The target is an RNA-binding S4 domain-containing protein from Pseudomonadota: MRIDKWLFFARFIKARSQAAALVEAGEVQLNGRVVSKTAQAVKIGDVLVFPTGKRWRQVEVLDLGSRRGPAPEARTLYRELEPPPRPEDDFL

Starting antibody Fv, numbered sequentially along each chain: VH: QVQLVQSGAEVKKPGSSVKVSCKASGYSFERYIISWVRQAPGQGLEWIGGINPNKGKTNYNAKFQGRVTITVDKSTTTAYMELSSLRSEDTAVYFCARLTYIFGTYGMDVWGQGTTVTVSS VL: DIQMTQSPSSLSASVGDRVTITCKASQSISNKLAWYQQKPGKAPKFLIYAASPLNSGVPDRFSGSGSGTDFTLTISSLQPEDFATYFCQQLYSTPSTFGQGTKLEIK

Every structure and effect here is a computational prediction, with nothing measured in the lab.

## Candidate 1

The changes are heavy N54W, K57Y and N59F. Heavy N54 and K57 graze target K54 and E88, respectively, and heavy N59 hydrogen-bonds to the target F91 backbone. Predicted binding is reduced, so the start remains the parent sequence. The complex cannot be modelled reliably, leaving no contacts to interpret, though three new aromatics may crowd CDR-H2.

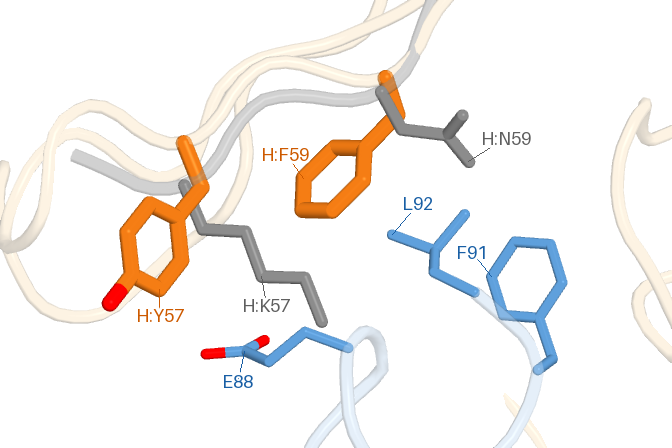
Heavy N59F and K57Y with target E88, F91 and L92; old side chains are gray, new ones orange and target residues blue. Here and below, any dashes link polar atoms that lie close in one sampled model; only those that persist from model to model count as bonds in the text.

## Candidate 2

Heavy I33P and N52A replace an isoleucine resting on target P87 and an asparagine skimming target P87 and E88. The pair is predicted to be neutral and is not kept. The proline meets target P87 and F91, and the alanine meets target E88 and F91. This stretch seems to tolerate compact nonpolar side chains.

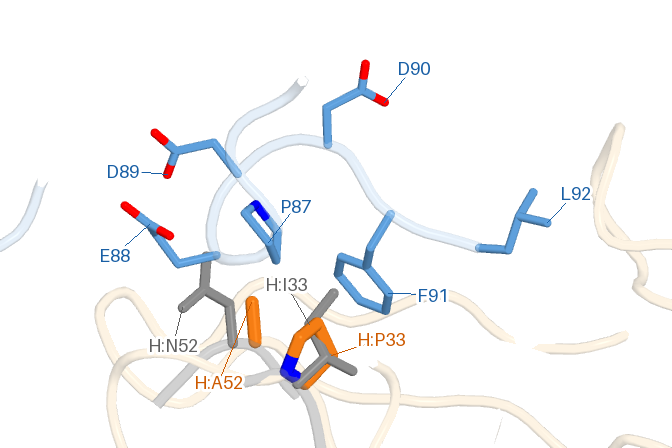
Heavy I33P and N52A beside target P87 through L92.

## Candidate 3

Heavy Y32N removes a CDR-H1 ring lying against target E27. Predicted binding is improved, and this becomes the parent sequence. The asparagine hydrogen-bonds to target E27, while heavy Y27 gains contact with target A25. The glutamate probably favors a well-placed hydrogen-bond donor over simple contact with a ring.

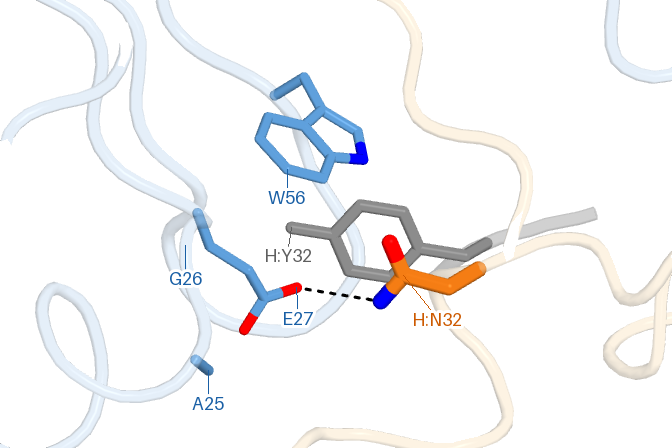
Heavy Y32N with target A25, G26, E27 and W56.

## Candidate 4

Heavy R31L comes with heavy Y106I. The arginine forms a salt bridge with target E27, touches P51 and W56, and bonds to the G53 backbone. The tyrosine covers target P87 and F91 and bonds to the D90 backbone.

This is a better predicted binder, and both changes carry forward. Heavy L31 lies along target K54, R55 and W56, with a backbone hydrogen bond to W56, while heavy S28 picks up hydrogen bonds to target E27. Heavy I106 only brushes target Q29 and V34. A closer CDR-H1 fit is a plausible reason, but neither change is tested alone.

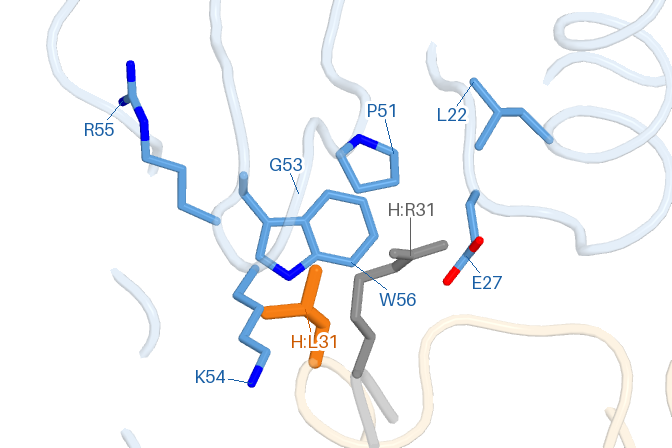
Heavy R31L among target E27, P51 and G53 through W56.

## Candidate 5

In heavy N59M and I102Y, the outgoing asparagine skims target D89 through F91, and the isoleucine contacts target Q29, V49 and W56. Predicted binding is unchanged, and the parent sequence stays. The methionine rests on target F91. The tyrosine keeps the isoleucine's partners and adds hydrogen bonds to the target G26 and E27 backbones, which may only repay the cost of displacing water.

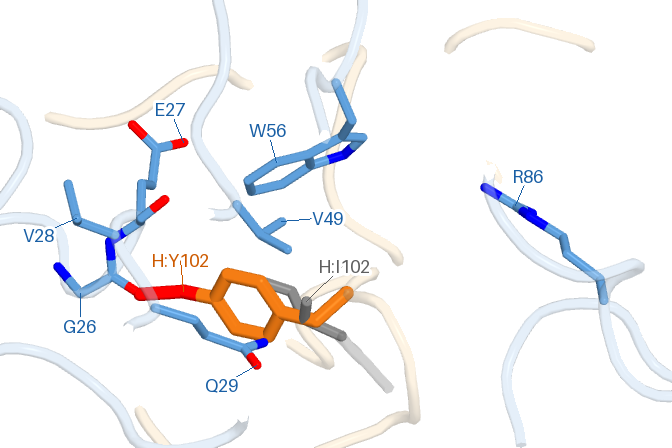
Heavy I102Y near target G26, E27, Q29, V49 and W56.

## Candidate 6

Heavy Y101W enlarges a CDR-H3 ring sitting on target R86 and P87, and light S93Y alters a residue with no lasting target contact. Together they are predicted to be neutral, and neither is retained. The tryptophan spans target W56 and P84 through P87, but heavy F103 loses target P84, suggesting an even trade. Light Y93 stays unengaged.

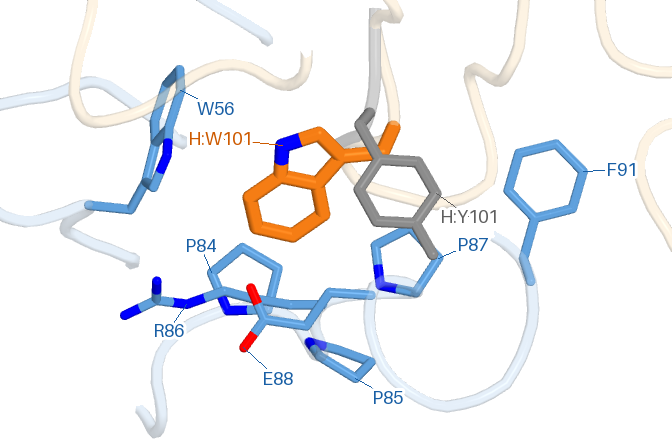
Heavy Y101W with target W56 and P84 through E88.

## Candidate 7

Light Y49P replaces a framework tyrosine at the fringe of target R33 and V34. Predicted binding holds level, so the tyrosine stays. Proline makes no persistent contact, which suggests that the original light touch contributes little.

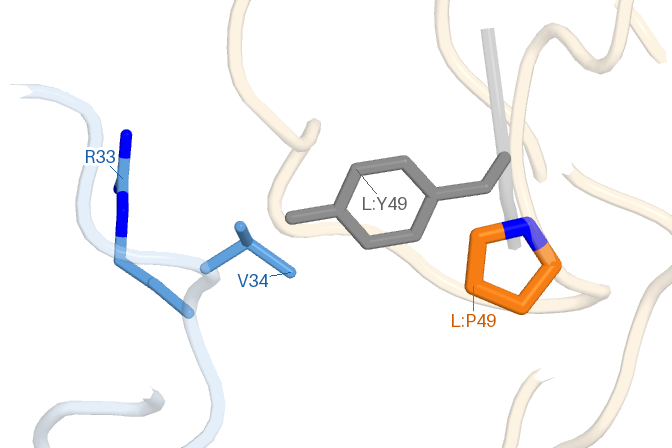
Light Y49P near target R33 and V34.

## Candidate 8

Heavy N52A returns, now with the reversion heavy I106Y. The asparagine has no stable partner here, and the isoleucine grazes target Q29 and V34. The pair is predicted to be beneficial and enters the parent sequence. Heavy A52 fits against target E88 and heavy I33 gains target P87, while heavy Y106 holds no firm contact in this model. A smaller residue at heavy 52 may let the target approach, but alanine brings no gain alongside I33P in candidate 2, so any benefit appears to depend on context.

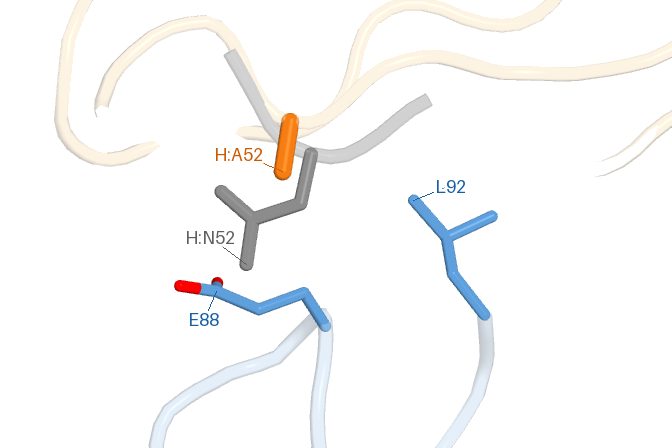
Heavy N52A with target E88 and L92.

## Candidate 9

This candidate combines heavy N32H, N54L and F103L. Heavy N32 hydrogen-bonds to target E27, heavy N54 is unengaged, and heavy F103 leans on target V49 and Q58. Predicted binding is improved, and all three are adopted.

The histidine keeps the bond to target E27 and adds contact with W56. Both leucines are peripheral, heavy L54 by target K54 and E88, and heavy L103 by target Q29 and G32. Elsewhere, heavy L31 gains target P51, heavy I102 gains target R33, and light Y49 bonds to the target G32 backbone. Histidine may help by offering both a donor and a ring, though its share cannot be separated.

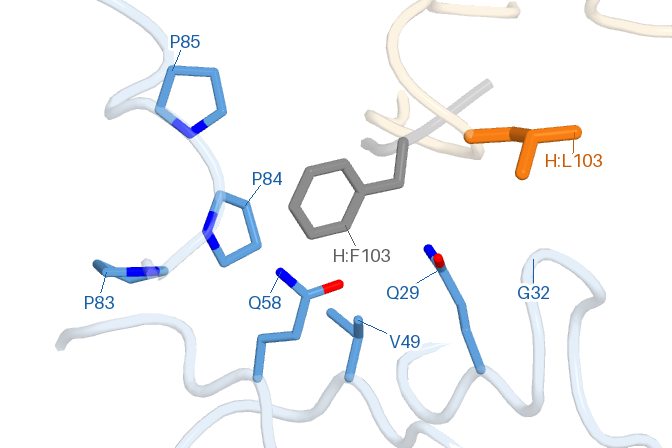
Heavy F103L with target Q29, G32, V49 and Q58.

## Candidate 10

Heavy L54D and light T94V alter marginal contacts, the leucine's with target K54 and E88 and the threonine's with target F91 and L92. The result is a poorer predicted binder and is set aside. The aspartate forms a salt bridge with target R86 but sits near E88, and the valine meets target F91. Repulsion between the acids may outweigh these gains, and heavy I102 also loses target R33.

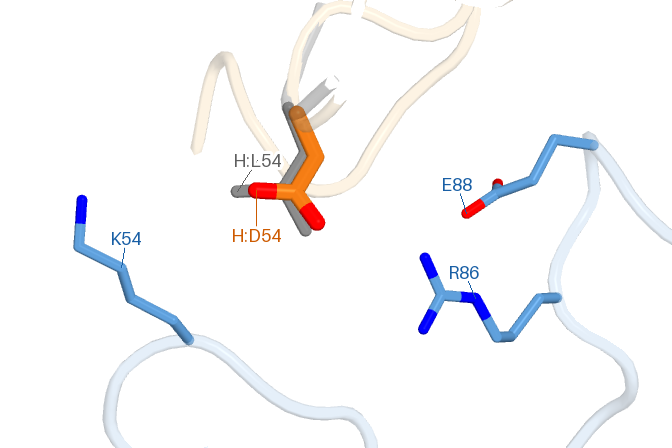
Heavy L54D among target K54, R86 and E88.

## Candidate 11

Light Y49E replaces the tyrosine now bonded to the target G32 backbone. Predicted binding is unchanged, as is the parent sequence. The glutamate finds no regular partner and the pose shifts, moving heavy Y101 from target Q29, P84 and P85 to P87, D90 and F91. The new contacts may offset the lost ones.

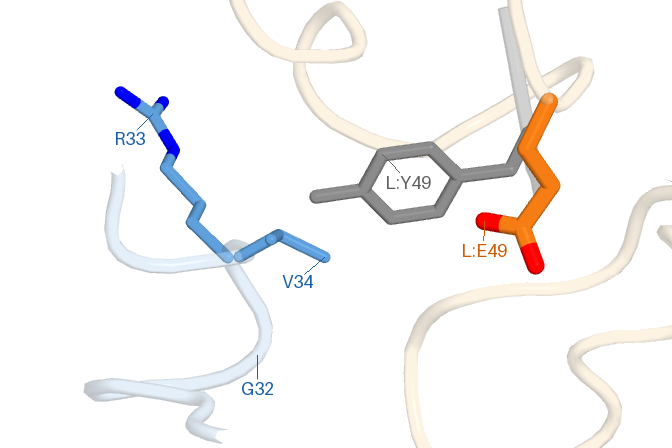
Light Y49E beside target G32, R33 and V34.

## Candidate 12

Heavy R98M and Y101Q both fall in CDR-H3. The arginine hydrogen-bonds to the target A25 backbone, while the tyrosine lies on target P84 and P85 and bonds through its own backbone to Q29. Predicted binding is sharply reduced, and both changes are dropped. Methionine makes no lasting contact. Glutamine keeps the target Q29 bond and adds one to the P85 backbone, but lacks a ring to set against the prolines. Either lost side-chain interaction could be responsible.

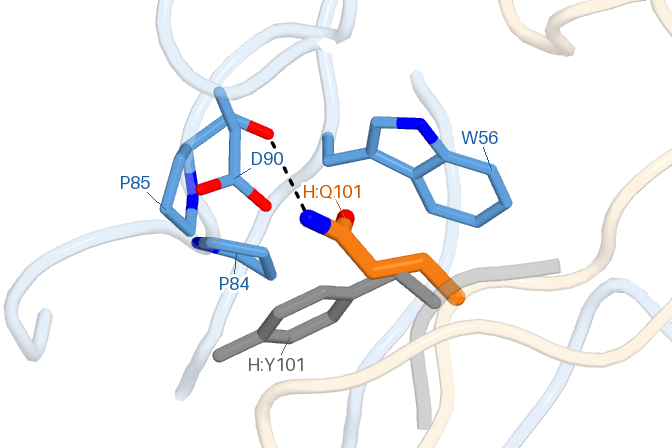
Heavy Y101Q with target W56, P84, P85 and D90.

## Candidate 13

Heavy I33L is paired with heavy Y106E. The isoleucine contacts target P87 and F91, and the tyrosine now rests on target D90 and F91, hydrogen-bonding to D90. The pair is predicted to be strongly deleterious and is discarded. Leucine preserves its position's contacts, but glutamate disengages, and heavy Y101 loses target Q29, P84 and P85. An acid is probably a poor partner for target D90, although the leucine may also contribute.

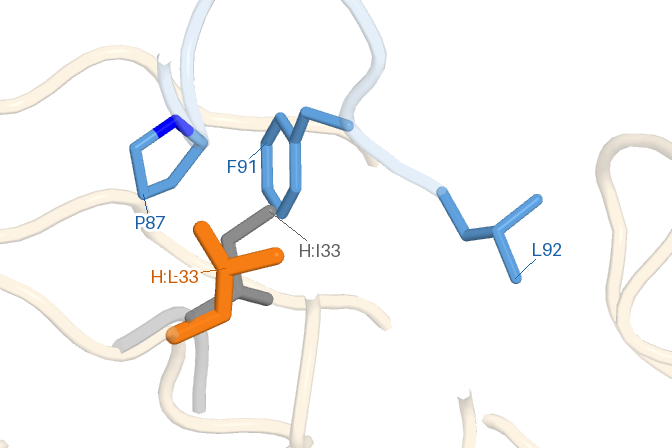
Heavy I33L with target P87, F91 and L92.

## Candidate 14

Heavy K57F and I102Y replace a lysine that lies along target E88 and bonds to its backbone, and an isoleucine touching target Q29, G32 and R33. This is a far poorer predicted binder, and the parent sequence stands. Phenylalanine touches target E88 without the hydrogen bond, and tyrosine moves to target W56. Since I102Y is tolerated in candidate 5, losing the lysine may matter more, but the isoleucine's contacts differ between the two backgrounds.

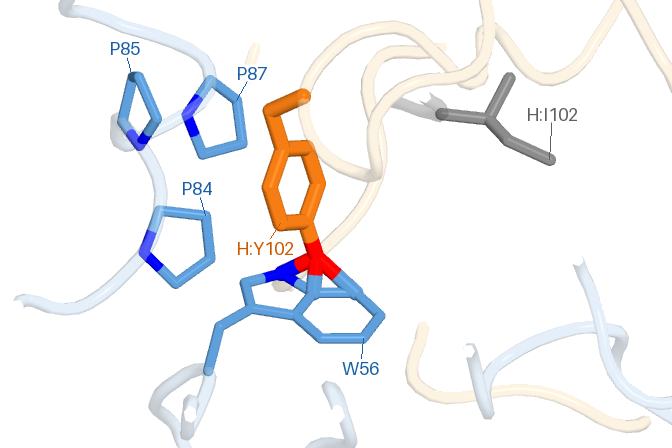
Heavy I102Y near target W56, P84, P85 and P87, with the old binder overlaid on the new pose.

## Candidate 15

Heavy I51M and light Y92R change residues that have no consistent target contact. Predicted binding is reduced, and neither is kept. The methionine just reaches target L92, the arginine stays free, and heavy Y106 gains target P87. These contacts do not explain the decline.

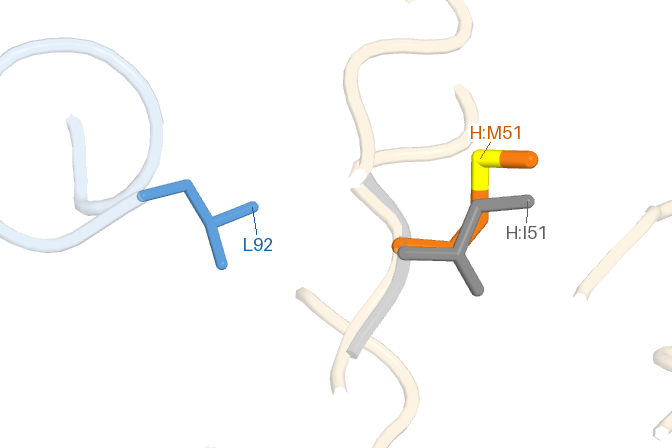
Heavy I51M near target L92.

## Candidate 16

Heavy L99F enlarges a CDR-H3 residue that currently has no stable target partner. The change is predicted to be deleterious, so leucine remains. Phenylalanine also finds no partner, but heavy Y101 exchanges target Q29, P84 and P85 for W56 and P87. The added bulk may push the loop into a less favorable shape.

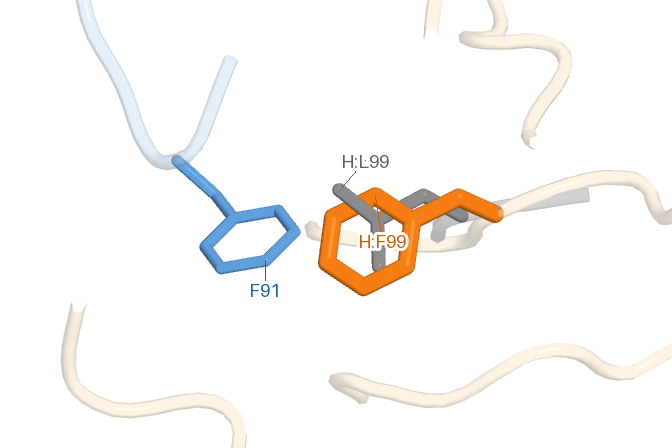
Heavy L99F with target F91.

## Candidate 17

The changes are heavy S28Y, heavy N59L and light L91V. The serine hydrogen-bonds to target E27 through both backbone and side chain, and the other two are unengaged. Predicted binding is greatly reduced, and the set is rejected. The tyrosine contacts target L22, E27 and P51 but keeps only the backbone bond. The leucine reaches target L92, and the valine target F91. Extra nonpolar contact may fail to replace the serine's side-chain bond, though no change is isolated.

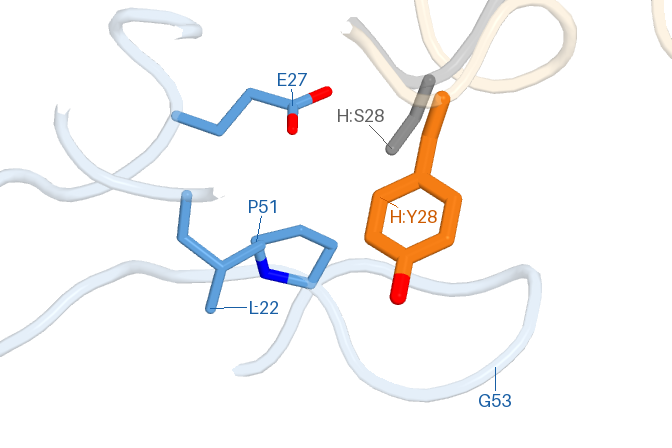
Heavy S28Y among target L22, E27, P51 and G53.

## Overall result

Candidate 9 ranks highest and is a far better predicted binder than the start. It carries heavy R31L, Y32H, N52A, N54L and F103L.

Final sequence: VH: QVQLVQSGAEVKKPGSSVKVSCKASGYSFELHIISWVRQAPGQGLEWIGGIAPLKGKTNYNAKFQGRVTITVDKSTTTAYMELSSLRSEDTAVYFCARLTYILGTYGMDVWGQGTTVTVSS VL: DIQMTQSPSSLSASVGDRVTITCKASQSISNKLAWYQQKPGKAPKFLIYAASPLNSGVPDRFSGSGSGTDFTLTISSLQPEDFATYFCQQLYSTPSTFGQGTKLEIK

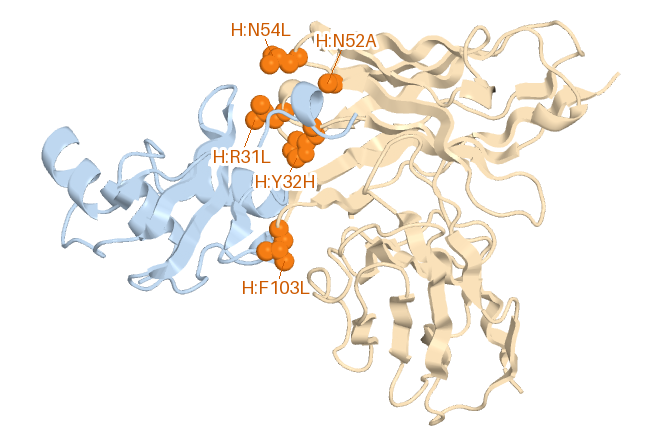
The whole final complex, with the target pale blue, the binder pale orange and side chains that differ from the start as orange spheres.

The predictions favor an interface carried by the heavy chain. Around target E27, they prefer compact hydrogen-bond donors, with serine at heavy 28 and asparagine or histidine at heavy 32, the only position with an isolated gain. Nearby, nonpolar heavy L31 fits against target P51 and K54 through W56, and heavy E30 pairs with target K54.

In CDR-H3, the favored design has heavy R98 donating to the target A25 backbone, an aromatic at heavy 101 against target P84 and P85, and aliphatic heavy I102 by target Q29, G32 and R33. Target P87 through F91 is held by heavy I33, small A52, and the donors K57 and Y106. Light 49 tolerates replacement.

The predictions argue against added bulk at heavy 99. Less directly, because the evidence comes from combined changes, they disfavor acids at heavy 54 and 106 near target E88 and D90, aromatics at heavy 28 and 57, and losing heavy R98 and Y101 together.